Designing a minibinder against a bacterial phosphoesterase

Target, a bacterial phosphoesterase or one domain of it: MQIGITSDTHIPVRAHSLPNILIQEFSRVDLILHAGDILTMDVLMELEKLAPVKAVYGNMDKPETREQLEEKIIVEVEDVKIGLIHGIGSKIGLASRIKKEFPETIDCIVYGHTHVPECRLEDNILFFNPGSPTDTVFAPYRSFGIIEVNGKRIKGRLIKID

Starting binder, 71 residues: MRYEFTPKRDQEGRRAIQARITDEESGDVAYAAFWPRNGDDNDWEYMAKEGFTPEEIAQAKAAFAEWKARQ

Predicted structure:
Amino acid sequence: MQIGITSDTHIPVRAHSLPNILIQEFSRVDLILHAGDILTMDVLMELEKLAPVKAVYGNMDKPETREQLEEKIIVEVEDVKIGLIHGIGSKIGLASRIKKEFPETIDCIVYGHTHVPECRLEDNILFFNPGSPTDTVFAPYRSFGIIEVNGKRIKGRLIKID
Amino acid sequence: MRYEFTPKRDQEGRRAIQARITDEESGDVAYAAFWPRNGDDNDWEYMAKEGFTPEEIAQAKAAFAEWKARQ
Repeated sequence: MQIGITSDTHIPVRAHSLPNILIQEFSRVDLILHAGDILTMDVLMELEKLAPVKAVYGNMDKPETREQLEEKIIVEVEDVKIGLIHGIGSKIGLASRIKKEFPETIDCIVYGHTHVPECRLEDNILFFNPGSPTDTVFAPYRSFGIIEVNGKRIKGRLIKID
Repeated sequence: MRYEFTPKRDQEGRRAIQARITDEESGDVAYAAFWPRNGDDNDWEYMAKEGFTPEEIAQAKAAFAEWKARQ
């Protein structure tokens, strides 16, 4: 199963639309996860044209968007459990704090907030931050991600947008 | 913490300074940005909106002042 991962799109504030390369890659996935800071439901509606979407809200999301979403969710894909959360507070030490938001049996945590892409296995948990596909100022570069699930196996891949 | 400052353009073409902030103990990295033409108070309010703590902001202020003095 192929999963498109994005976060911190900040549309329309930081960009007017989703990058074309993201749309192309997400047209081939089975599911899309958005880790928050979206900022409007229109973005989620555009993503729904490509594949089913599950999303959480972030700290910058508009009230009407926050009202339609949860702060965190667990998505079951094949034999893996994926936690989805945006994150809050200091960008330093964030991964350790969000780990405490999920059961120790979680296989993967997808998060945002920092705009810093990360794909790292720690304590048998895949920590995956897709970065931001639209931000070049609070981020090292624009990016998004793909997660592949095969039974109990999970692999993440980060894609840099040049 | 270690700070690296780089000139950047934002989405509106305005000049900004990007700070790459490294926590030397954990290796964690965060990014902040400053707009020299907006004045100091606006930059720090924006940093707070991006989730930085008051302590992180105070440390960044000191590092930025030192960097500016060397330019």

The site on the target consists almost entirely of loops. One stretch runs through S90, K91, I92 and G93, and another presents T136 and the nonpolar V137, F138, A139 and P140, with V116 nearby. Nothing here was made or tested in a laboratory: structures and binding outcomes alike are computed. Each variant is compared with the reference, the best design so far, which is initially the starting binder.

1. The variant with D to N at position 28 is predicted to bind less avidly than the reference. In the binder's third strand, D28 rests against target I92 and hydrogen-bonds to the backbone of G93. Asparagine has a similar shape but no charge, so the carboxylate may matter, although the variant's pose is too uncertain to confirm this. D28 stays.

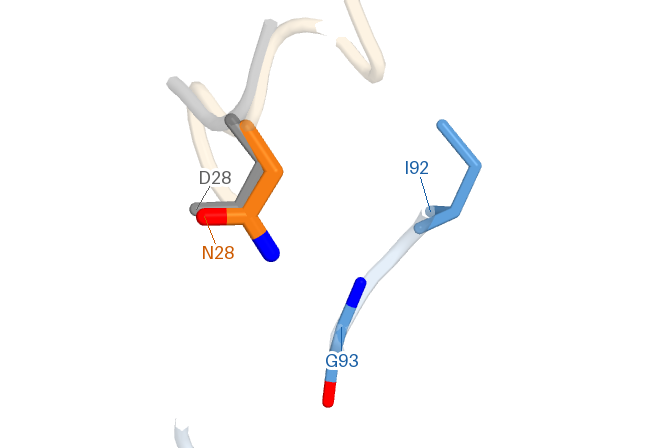
D to N at position 28 beside target I92 and G93, with the old side chain gray, the new one orange and target residues blue. Only one of the repeated predictions is pictured each time, with dashes for its possible hydrogen bonds; the text counts only contacts that most of the models share.

2. Consider E to K at position 56, which is predicted to hurt binding. E56, in the binder's helix, hydrogen-bonds to target S90. Lysine makes no lasting contact, and binder F52 also loses its packing against target K91. Replacing a hydrogen-bond acceptor with a positive group probably loosens this edge of the interface. E56 is kept.

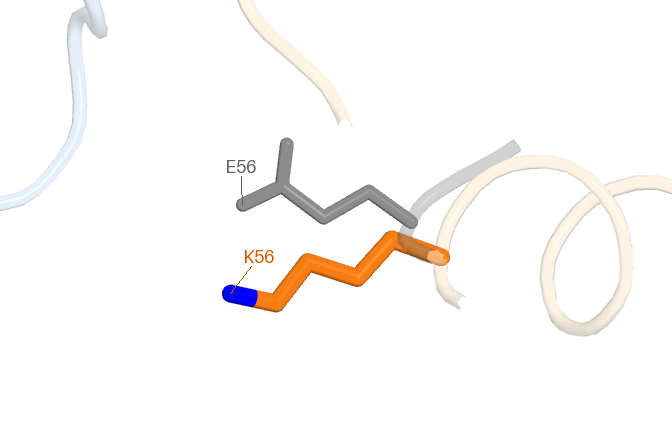
E to K at position 56, with the old binder laid onto the new pose and no target residue near enough to draw.

3. As far as predicted binding goes, A to E at position 32 is severely detrimental. This third-strand alanine only grazes target V137 and F138. The variant cannot be placed reliably, but a larger, charged side chain is plausibly hard to accommodate beside so nonpolar a surface. Alanine remains.

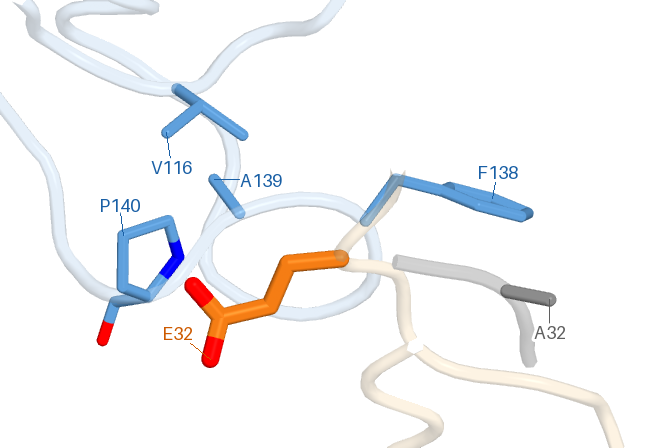
A to E at position 32, with the variant laid onto the earlier design's pose near target V116, F138, A139 and P140.

4. The variant with M to D at position 47 is predicted to bind more avidly than the reference. M47, in the fourth strand, has no consistent target contact, whereas D47 lies against target F138. Binder G51 also gains a backbone hydrogen bond with target K91, while binder E50 loses its salt bridge to that lysine. Aspartate is no obvious partner for an aromatic ring, so the benefit may come from the resettling of the neighboring loop. This variant becomes the reference.

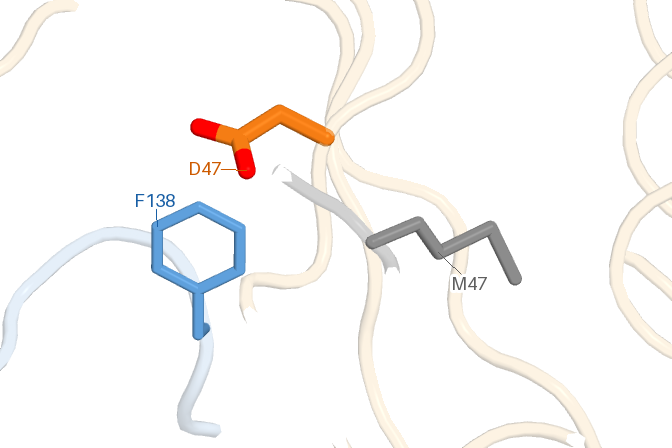
M to D at position 47 beside target F138.

5. Take Q to M at position 18, which is predicted to weaken binding. From the second strand, Q18 hydrogen-bonds to the backbone of target V137 and A139. Methionine is similar in length but lacks the amide, and it merely brushes those residues. Even a nonpolar loop has polar backbone groups, and these appear to need a partner. Q18 is retained.

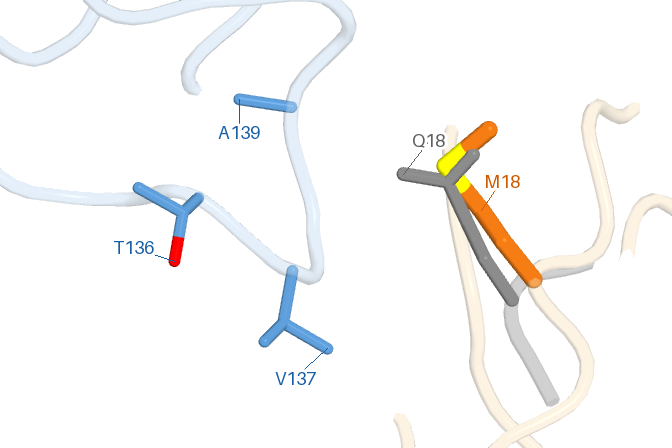
Q to M at position 18 with target T136, V137 and A139.

6. For predicted binding, G to F at position 51 is detrimental. The backbone bond from this binder loop to target K91 survives, the new ring packs against K91 and H113, and binder Y31 gains a hydrogen bond to K91. These added contacts do not explain the loss. The loop may need a conformation that glycine adopts more easily. G51 stays.

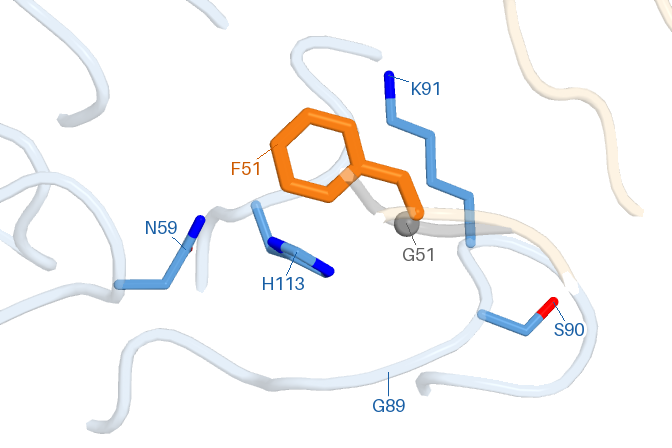
G to F at position 51 among target N59, G89, S90, K91 and H113.

7. The variant with Q to L at position 18 is expected to bind less avidly than the reference. Leucine forfeits the hydrogen bonds to the target backbone and scarcely reaches V137. New contacts elsewhere, from binder K8, K49 and E56 to target T136, F138 and I92 respectively, do not compensate. As with methionine, the missing amide is the likely cause, and glutamine is kept.

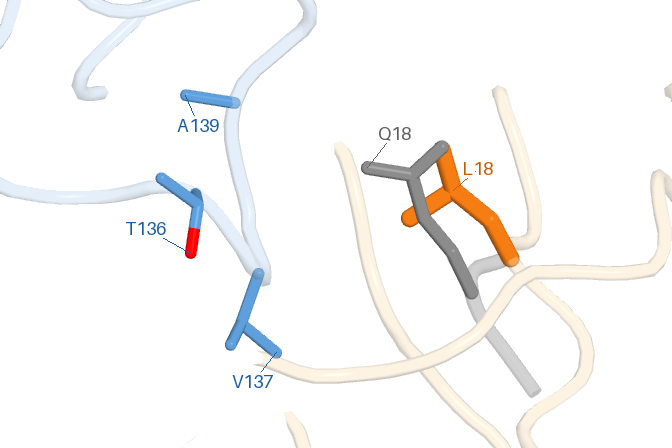
Q to L at position 18 with target T136, V137 and A139.

8. Consider D to N at position 10, which leaves predicted binding essentially unchanged. Either side chain, projecting from the first strand, makes only glancing contact with target T136 and V137. The charge seems dispensable at this peripheral position, unlike at position 28. The reference keeps D10.

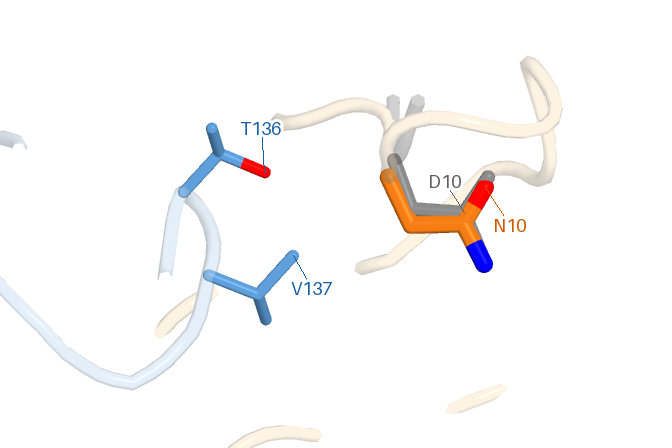
D to N at position 10 near target T136 and V137.

9. As far as predicted binding goes, Y to F at position 31 is neutral. Both rings pack from the third strand against target V116, F138, A139 and P140, and the variant adds a contact between binder K49 and target F138. The ring, rather than its hydroxyl, appears to do the work. With no clear gain, Y31 remains.

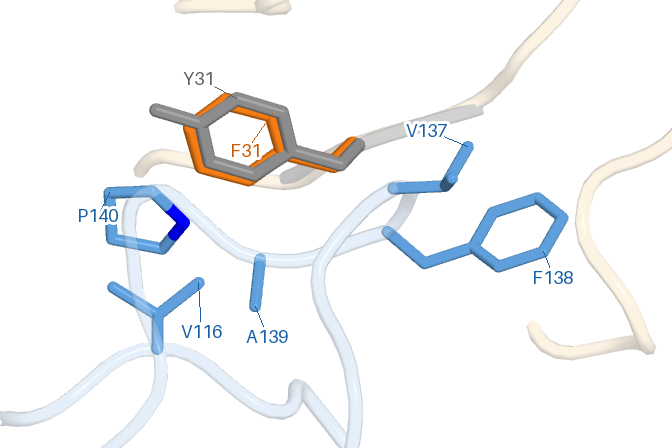
Y to F at position 31 against target V116 and V137 through P140.

10. The variant with Y to W at position 31 is predicted to bind less avidly than the reference. Tryptophan still meets target F138, A139 and P140 but loses V116. Its broader, fused ring system probably fits this patch less well than a single ring does. Tyrosine is retained.

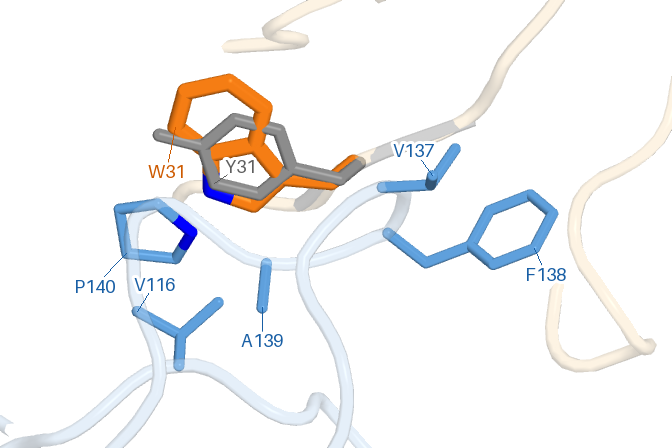
Y to W at position 31 against target V116 and V137 through P140.

11. Take E to R at position 50, which makes little difference to predicted binding. In the reference this loop glutamate hydrogen-bonds to target N59, whereas arginine packs against target M60. One contact replaces another, and tolerance of a charge reversal suggests that neither is decisive. E50 stays.

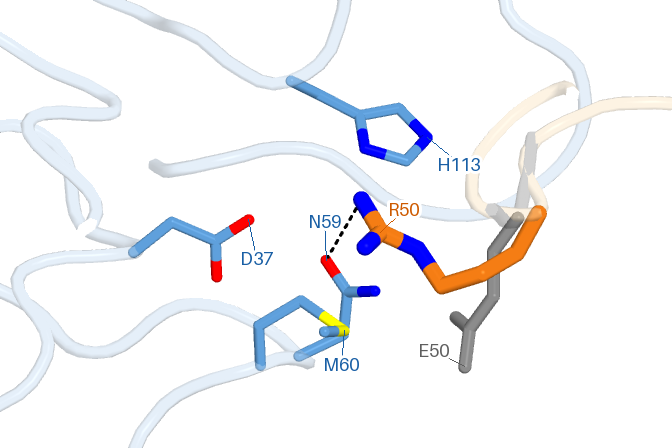
E to R at position 50 among target D37, N59, M60 and H113.

12. For predicted binding, A to F at position 16 is strongly beneficial. Alanine in the second strand makes no sustained contact, but phenylalanine reaches target V137. Binder Q11 and K49 also settle against target T136 and F138, respectively. Covering the nonpolar valine with a large ring probably drives the gain, which comes even though binder E50 now lies near the like charge of target D37. This variant becomes the reference.

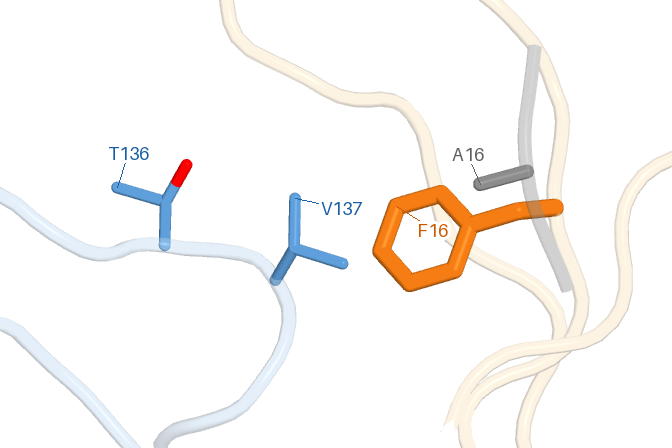
A to F at position 16 beside target T136 and V137.

13. The variant with K to V at position 49 is expected to bind about as well as the reference. Both side chains pack from this binder loop against target F138. The hydrocarbon portion of lysine presumably serves as well as valine, with the charge contributing little. K49 is kept.

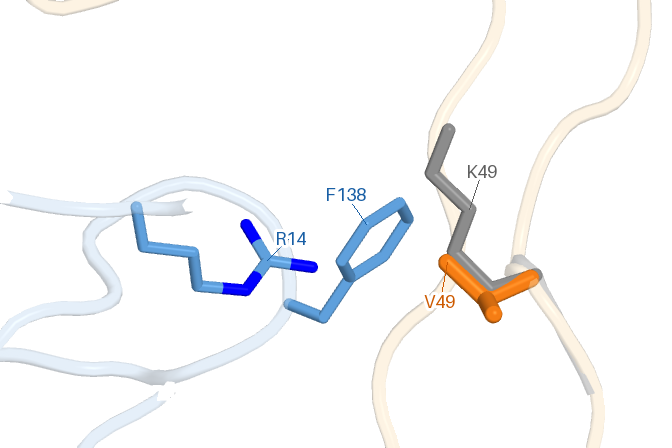
K to V at position 49 near target R14 and F138.

14. Consider Y to I at position 31, which is predicted to hurt binding. Isoleucine holds on to target F138 and A139 but loses V116 and P140. Binder V29 picks up the V116 contact and binder D28 forms a salt bridge with target R120, without making up the deficit. A short, branched side chain apparently cannot span the patch as a flat ring does. Y31 stays.

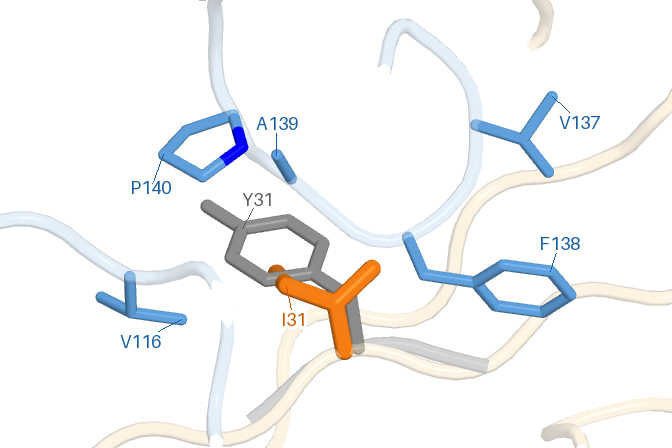
Y to I at position 31 against target V116 and V137 through P140.

15. As far as predicted binding goes, Y to F at position 31, now in the presence of F16, is again neutral. Packing against target V116, F138, A139 and P140 is preserved, consistent with a dispensable hydroxyl. Binder E50 is no longer close to target D37, but this brings no evident benefit. The reference is unchanged.

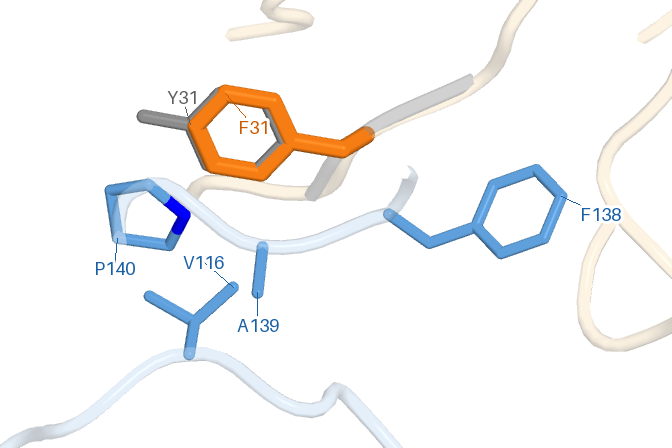
Y to F at position 31 against target V116, F138, A139 and P140.

16. The variant with Q to N at position 11 is expected to bind about as well as the reference. Q11, in a binder loop, packs against target T136, which the shorter asparagine only skims. That contact therefore seems to be worth little. Q11 is retained.

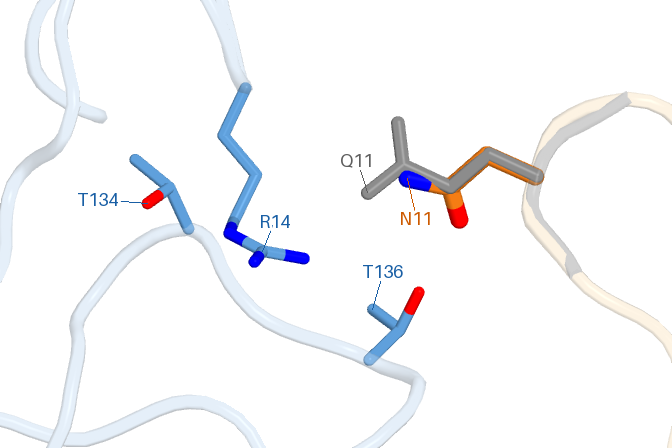
Q to N at position 11 near target R14, T134 and T136.

The best design overall is variant 12, which carries M to D at position 47 and A to F at position 16. It is predicted to bind far better than the starting binder, and its interface is modelled with confidence.

Final binder: MRYEFTPKRDQEGRRFIQARITDEESGDVAYAAFWPRNGDDNDWEYDAKEGFTPEEIAQAKAAFAEWKARQ

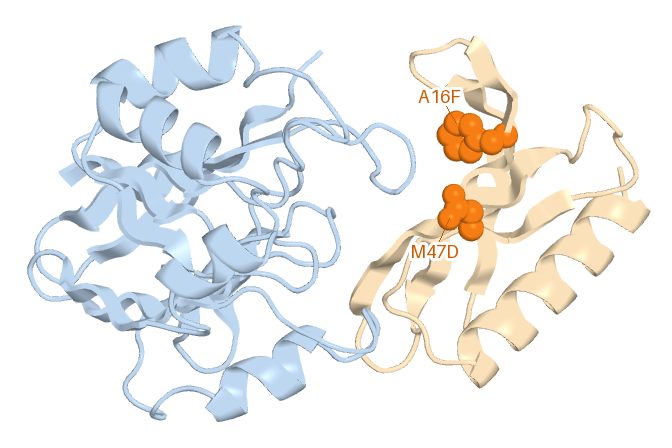
The final complex, with the target pale blue, the binder pale orange and side chains that differ from the start shown as orange spheres.

Against this target, the predictions favor covering the loop from V137 to P140 while satisfying its backbone. On the binder, that means a large nonpolar ring at position 16 against target V137, tyrosine or phenylalanine at 31 to span target V116 and F138 through P140, and glutamine at 18 for the backbone hydrogen bonds. Aspartate is preferred to methionine at 47, beside target F138. Along the target's S90 to G93 stretch, the predictions favor keeping binder D28 and E56 as hydrogen-bond acceptors, with glycine at 51 pairing backbone to backbone with target K91.

Binder positions 10, 11, 49 and 50 tolerate the substitutions tried. The changes predicted to cost binding are glutamate at 32 above all, nonpolar replacements at 18, tryptophan or isoleucine at 31, a bulky ring at 51, and neutralizing the charge at 28 or reversing it at 56.